Designing a Minibinder for Centromere Protein X

The surface this binder covers on Trichinella Centromere protein X is mostly helical, with leucines, isoleucines and phenylalanines bordered by charged residues. The 77-residue minibinder meets it with helix 4, along with parts of helices 1 and 3.

Target sequence: MPNRRMPNEKIQKLIAAAFVKKLERKKCPNKETTLMLAKLFKIFLREACLRAAQQASSENSDIITSEHLAKILPQLLLDF

Starting binder: MLEEIEDIVDEMVENPDNFDVDGEVDKLLSNASENIKKAAKSMLKYLIEKYKKSKDSFEKQVIEAKMFAILLLFYLS

Co-folded model of the target and the binder:
Amino acid sequence: MPNRRMPNEKIQKLIAAAFVKKLERKKCPNKETTLMLAKLFKIFLREACLRAAQQASSENSDIITSEHLAKILPQLLLDF
Amino acid sequence: MLEEIEDIVDEMVENPDNFDVDGEVDKLLSNASENIKKAAKSMLKYLIEKYKKSKDSFEKQVIEAKMFAILLLFYLS
């Protein structure tokens, strides 16, 4: 069975770069708004990965799976 | 892959009342379990409703970022 993992730091950076590129393609909110959204997005991603890792640890799992993500995302959406 | 997710999110916010959440999730996350697809669909439907009700431009952009992040996180996980 292939192992599934939450995005590592390298993949998180790729995701964040894709989001910045998307903001730029939308003909730029002003630069300050773009930077604020990019920062918020990076924090959201890191928190999602962190909470999913904590969920996996509480279940004695060595791998973070989509099931762990699905358990923590509803509350994360409310918190942000 | 990233362009596909961007296109899905753009269509979601441009046509929120006519966007086929179920179909697009089934296609994008075809390798995921049914429980994961159901979770993604539920979360996106919630975000679509929040987007439609929002009167604040910044809040709408945050909701859009959440849509993008959720799809990408489930796709990569």
């Amino acid at each position: 069975m292939p192992n599934r993992r939450m995005p590592n730091e390298k993949i998180q950076k790729l995701i964040a770069a894709a989001f910045v590129k998307k903001l730029e393609r939308k003909k730029c909110p002003n630069k300050e708004t773009t930077l604020m959204l990019a920062k918020l997005f990076k924090i959201f991603l890191r928190e999602a990965c962190l909470r999913a890792a904590q969920q996996a640890s509480s279940e004695n799992s060595d791998i973070i799976t989509s099931e762990h993500l699905a358990k923590i995302l509803p509350q994360l959406l409310l918190d942000f | 892959m990233l362009e596909e997710i961007e296109d899905i999110v753009d269509e979601m916010v441009e046509n929120p009342d006519n966007f086929d959440v179920d179909g697009e999730v089934d296609k994008l996350l075809s390798n995921a379990s049914e429980n994961i697809k159901k979770a993604a669909k539920s979360m996106l439907k919630y975000l679509i409703e929040k987007y439609k009700k929002s009167k604040d431009s910044f809040e709408k952009q945050v909701i859009e970022a959440k849509m993008f992040a959720i799809l990408l996180l489930f796709y990569l996980s």

All structures and binding outcomes here are computed estimates, and none has been measured. Each design makes substitutions in the current lead, which at first is the starting binder.

1. Q: What does Leu76 to Ser do at the end of helix 4?
A: Predicted affinity decreases. Leucine rests against target Ile15, whereas serine meets Ile11 instead. A small polar side chain probably covers these hydrophobic residues poorly, and Leu76 stays.

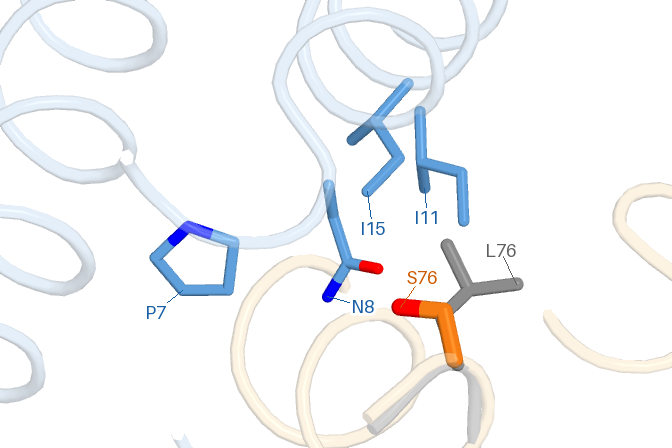
Leu76 to Ser, with the old side chain gray, the new one orange, and target Pro7, Asn8, Ile11 and Ile15 blue. Throughout, dashed lines are the polar contacts of just the one model drawn; some don't hold up in repeat predictions, and the text doesn't count them.

2. Q: How does Ala65 to Trp, in helix 4, fare?
A: It brings a large predicted loss and is dropped. Alanine contacts target Phe19, and tryptophan adds Leu40, Phe41 and Phe44, while binder Lys66 loses target Phe44. The rigid ring may be too bulky, despite its added contacts.

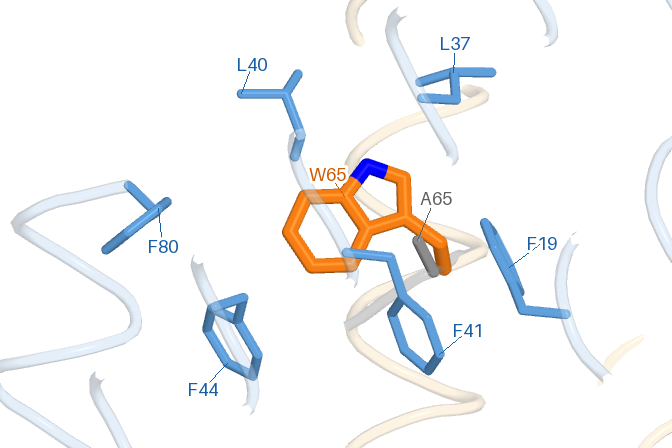
Ala65 to Trp among target Phe19, Leu40, Phe41 and Phe44.

3. Q: What follows from Ile36 to Asn in helix 3?
A: This design is expected to be a far weaker binder. Isoleucine lies against target Ser66 and Glu67, but the variant cannot be placed reliably, so its contacts are unknown. Nonpolar bulk may matter even beside polar partners. Ile36 stays.

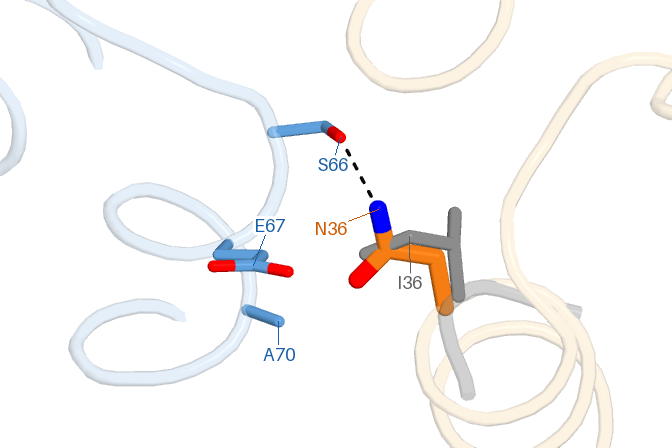
Ile36 to Asn, shown with target Ser66, Glu67 and Ala70.

4. Q: And Phe74 to Ile, in helix 4?
A: Predicted affinity decreases sharply, so Phe74 remains. The ring spans target Leu69, Ala70 and Leu73, while isoleucine reaches only Leu73. Binder Ser77 also loses its hydrogen bond to target Ser66. Reach apparently matters as well as hydrophobicity.

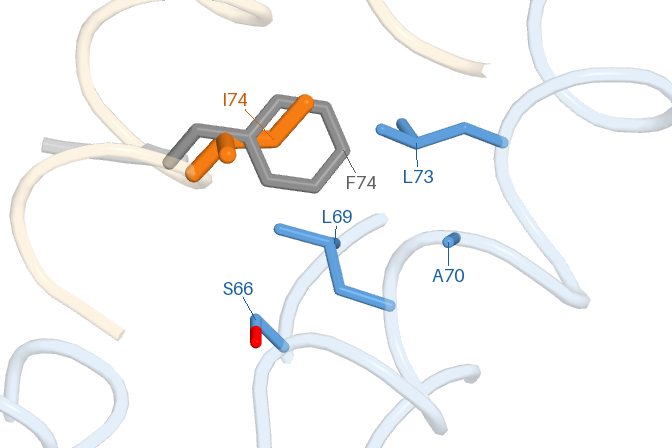
Phe74 to Ile beside target Leu69, Ala70 and Leu73.

5. Q: What happens with Ala65 to Met?
A: A predicted gain makes this the current lead. Methionine extends beyond target Phe19 to Leu40, Phe41 and Phe44, as tryptophan does, but its slim, flexible chain probably fits with less strain. Binder Ile70 gains target Leu73, although binder Glu64 loses its salt bridge to target Lys22, and binder Lys66 loses target Phe44.

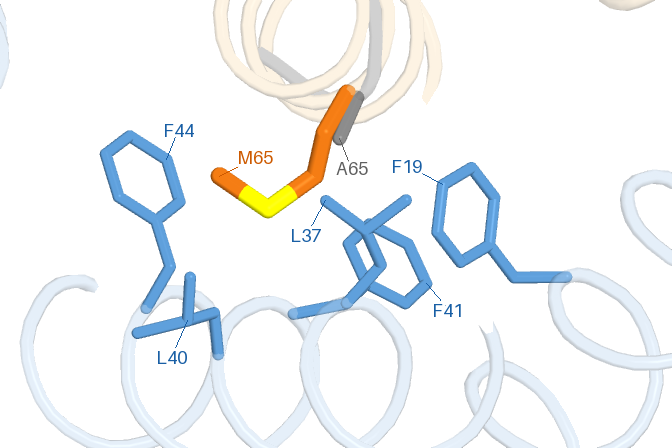
Ala65 to Met among target Phe19, Leu40, Phe41 and Phe44.

6. Q: How does Leu76 to Met compare?
A: Predicted affinity is about unchanged, and the lead stands. In this lead, leucine only grazes target Arg5 and Ile15. Methionine settles against Ile15, and binder Lys66 regains target Phe44, without evident benefit.

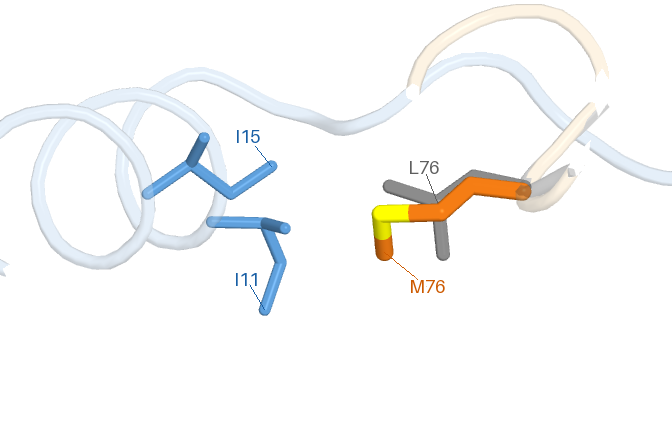
Leu76 to Met near target Ile11 and Ile15.

7. Q: What comes of combining Ile36 to Val and Tyr46 to Trp in helix 3 with Ala69 to Gly in helix 4?
A: The design is expected to be a stronger binder and becomes the current lead. Valine retains target Ser66 and Glu67. Tryptophan lies on target Leu77 and Leu78, where tyrosine merely brushes Leu78. Glycine gives up most of alanine's contact with target Phe41 and Phe44. The larger ring plausibly helps, but no substitution can be credited separately.

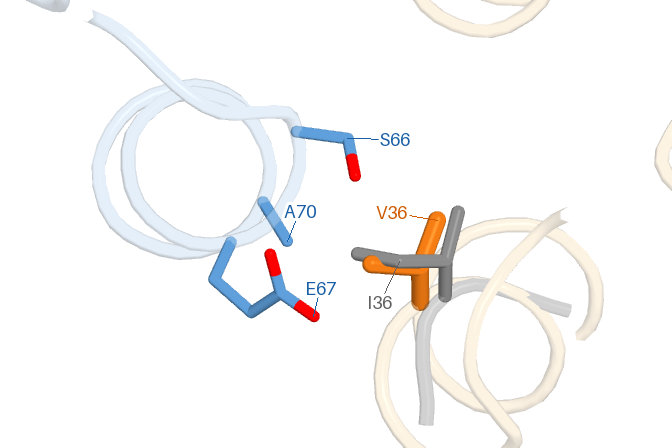
Ile36 to Val beside target Ser66, Glu67 and Ala70.

8. Q: What about Glu6 to Arg in helix 1, with Lys66 to Ser and Leu73 to Asp in helix 4?
A: The predicted loss is large, and none is kept. In the lead, Glu6 pairs with target Arg25, Lys66 hydrogen-bonds to the backbone of target Leu77 and Phe80, and binder Leu73 nestles against target Pro7, Leu45 and Leu69. The variant has no dependable bound model. Charge repulsion, lost hydrogen bonds and a buried carboxylate could each contribute.

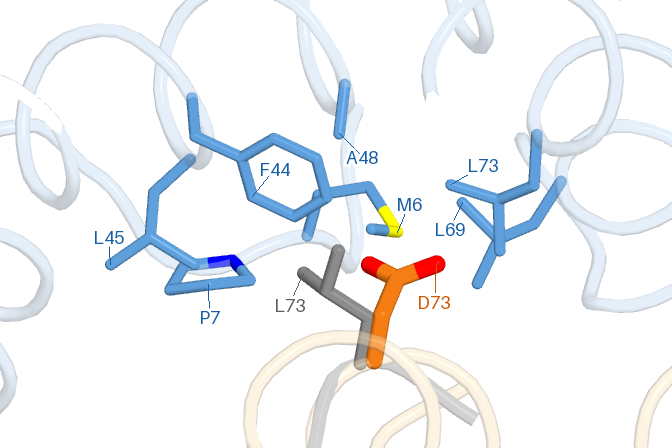
Leu73 to Asp, laid onto the earlier design's pose, near target Pro7, Leu45 and Leu69.

9. Q: What is the effect of Asp7 to Asn in helix 1?
A: Predicted affinity holds level, and Asp7 stays. Neither side chain keeps a steady contact with the target, which probably explains why removing the charge matters little.

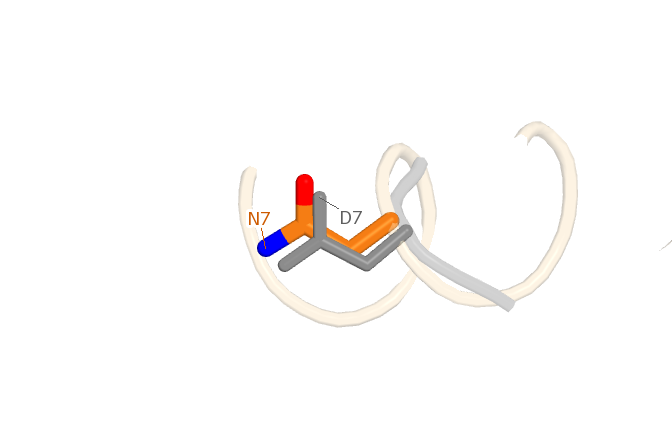
Asp7 to Asn, with no target residue close enough to draw.

10. Q: How does the lead respond to Met65 to Trp?
A: It is expected to be a much weaker binder, so Met65 remains. Both side chains contact target Phe19, Leu40, Phe41 and Phe44, but with tryptophan, binder Val62 loses target Leu40. Again, the ring seems to crowd its neighbours.

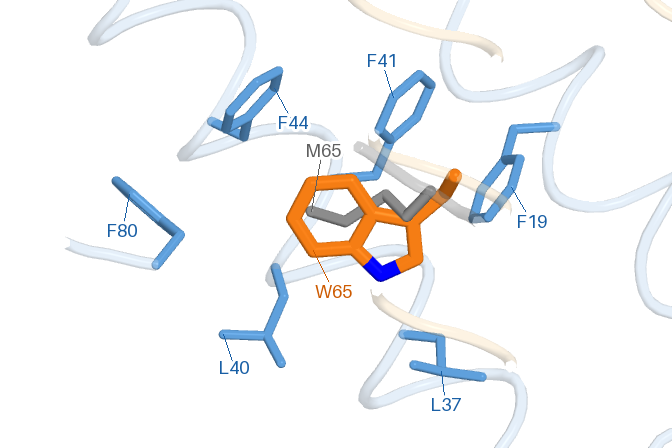
Met65 to Trp among target Phe19, Leu40, Phe41 and Phe44.

11. Q: Where does Gln61 to Met, in helix 4, leave us?
A: There is no clear predicted change, and Gln61 stays. Methionine keeps target Leu37 and adds Lys27, while binder Asp10 and Glu14 engage target Lys26. The contacts do not explain why these additions bring no benefit.

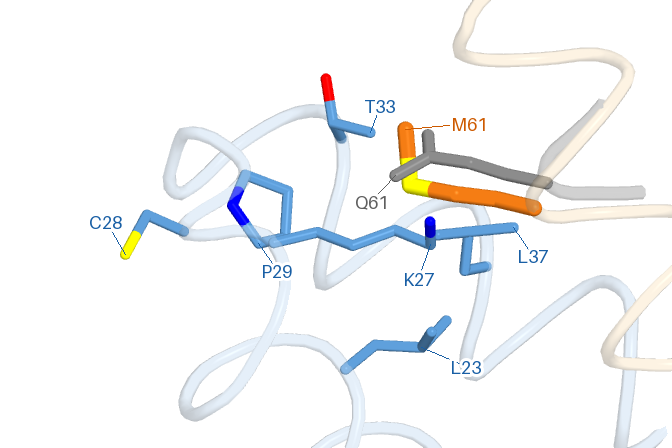
Gln61 to Met near target Lys27, Pro29 and Leu37.

12. Q: Suppose Glu6 to Phe joins Phe58 to Lys and Ile70 to Leu, the latter two in helix 4?
A: Predicted affinity is much the same, so the lead stands. Phe6 trades the salt bridge with target Arg25 for contact with Phe19, and binder Glu3 takes over that bridge. Lys58 loses target Met36 and Leu37 and only skims Thr33, while Leu70 sits loosely by target Leu73 and Leu77. Binder Leu73 gains target Ala48, and binder Ser77 hydrogen-bonds to target Ser66. Gains and losses may cancel.

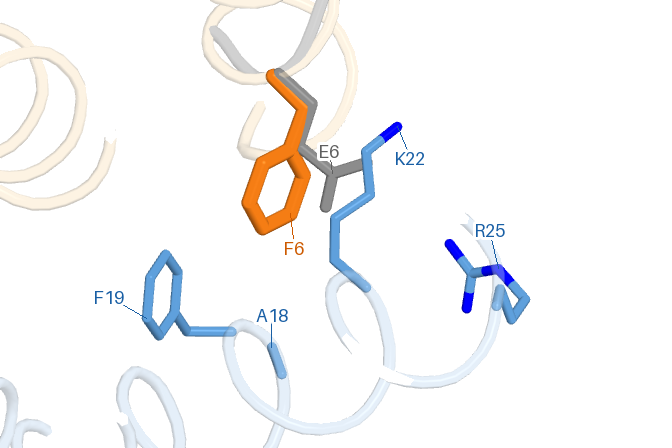
Glu6 to Phe beside target Phe19, Lys22 and Arg25.

13. Q: What does Leu72 to Ala do in helix 4?
A: Predicted affinity increases, making this the current lead. Alanine still touches target Ile15. In helix 1, binder Leu2 gains target Ala18, binder Val9 gains target Lys22, and binder Asp10 pairs with target Arg25. Binder Val62 and Ser77 lose target Leu40 and Ser66, respectively. The smaller side chain may let helix 1 settle closer.

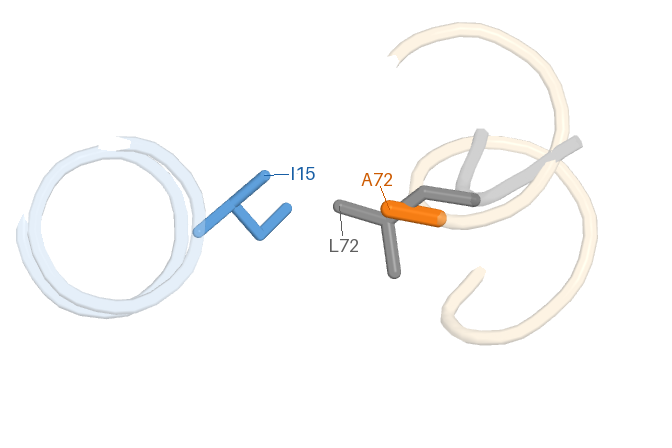
Leu72 to Ala beside target Ile15.

14. Q: How does Lys66 to Tyr fare?
A: It gives a predicted loss, and Lys66 stays. Tyrosine keeps target Leu77 and Phe80 and adds Phe44, which binder Met65 loses. Lysine's hydrogen bonds to the target backbone disappear, suggesting that its amino group suits the target's C-terminal end better than a ring does.

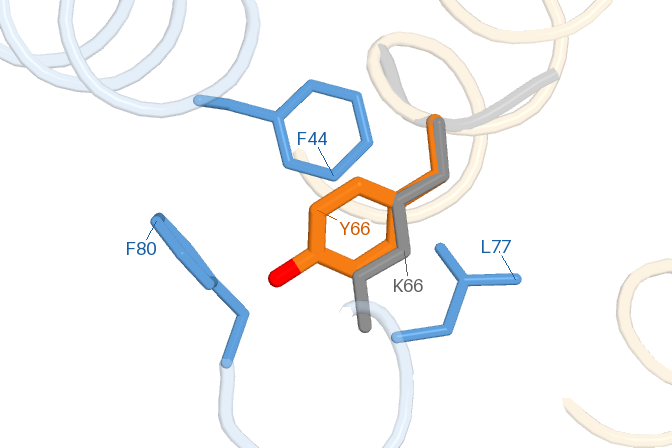
Lys66 to Tyr near target Phe44, Leu77 and Phe80.

15. Q: With Ala72 in the binder, what does Leu76 to Met do?
A: Predicted affinity again stays level, and leucine is retained. Methionine touches target Ile11 as well as Ile15, while binder Asp10 loses its salt bridge to target Arg25. Either hydrophobic side chain seems adequate.

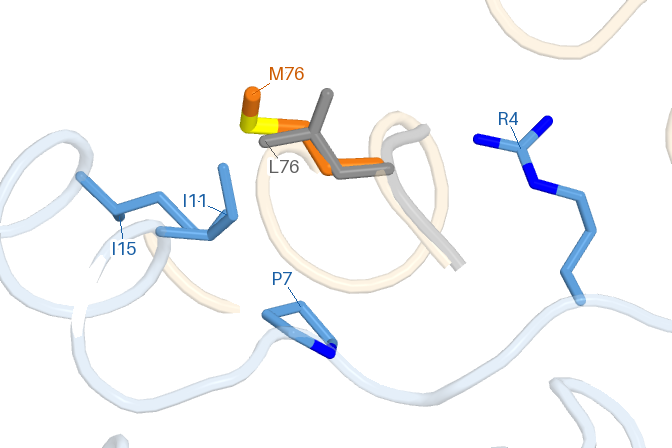
Leu76 to Met near target Pro7, Ile11 and Ile15.

16. Q: What results from Phe58 to Leu, Glu64 to Ala and Leu76 to Phe, all in helix 4?
A: The design is expected to bind about as well, and the lead stands. Leu58 keeps only target Met36, Ala64 loses the salt bridge to target Lys22, and Phe76 adds target Ile11 to Ile15. Elsewhere, binder Leu2 and Ser77 gain contacts while Val9, Asp10 and Gln61 lose some, so opposing effects may be hidden.

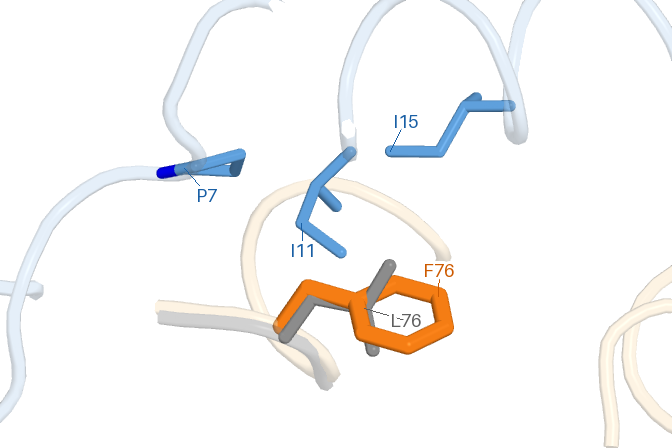
Leu76 to Phe near target Pro7, Ile11 and Ile15.

The best overall is design 13, which carries Ile36 to Val, Tyr46 to Trp, Ala65 to Met, Ala69 to Gly and Leu72 to Ala. It is expected to be a far stronger binder than the start, and its interface is modelled with confidence.

Final binder: MLEEIEDIVDEMVENPDNFDVDGEVDKLLSNASENVKKAAKSMLKWLIEKYKKSKDSFEKQVIEMKMFGILALFYLS

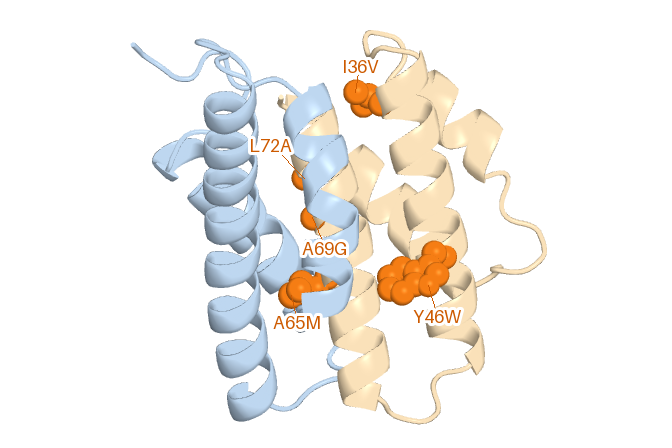
The final complex, with the target pale blue, the binder pale orange, and side chains that differ from the start as orange spheres.

What does this target want from a binder? The predictions favor a hydrophobic helix 4 face with carefully sized side chains: flexible methionine at 65 against target Phe19, Leu40, Phe41 and Phe44, small alanine at 72, phenylalanine at 74, and leucine or methionine at 76. They also favor lysine at 66 for hydrogen bonds to the target backbone, and a branched nonpolar residue at 36. Binder Trp46, Gly69, Leu73 and an acidic helix 1 facing target Lys22 and Arg25 belong to the favored design, though their separate contributions are unresolved. Binder positions 7 and 61, and perhaps 58, appear tolerant. The predictions argue against tryptophan at 65, tyrosine at 66, isoleucine at 74, asparagine at 36, serine at 76, and the binder combination of Arg6, Ser66 and Asp73.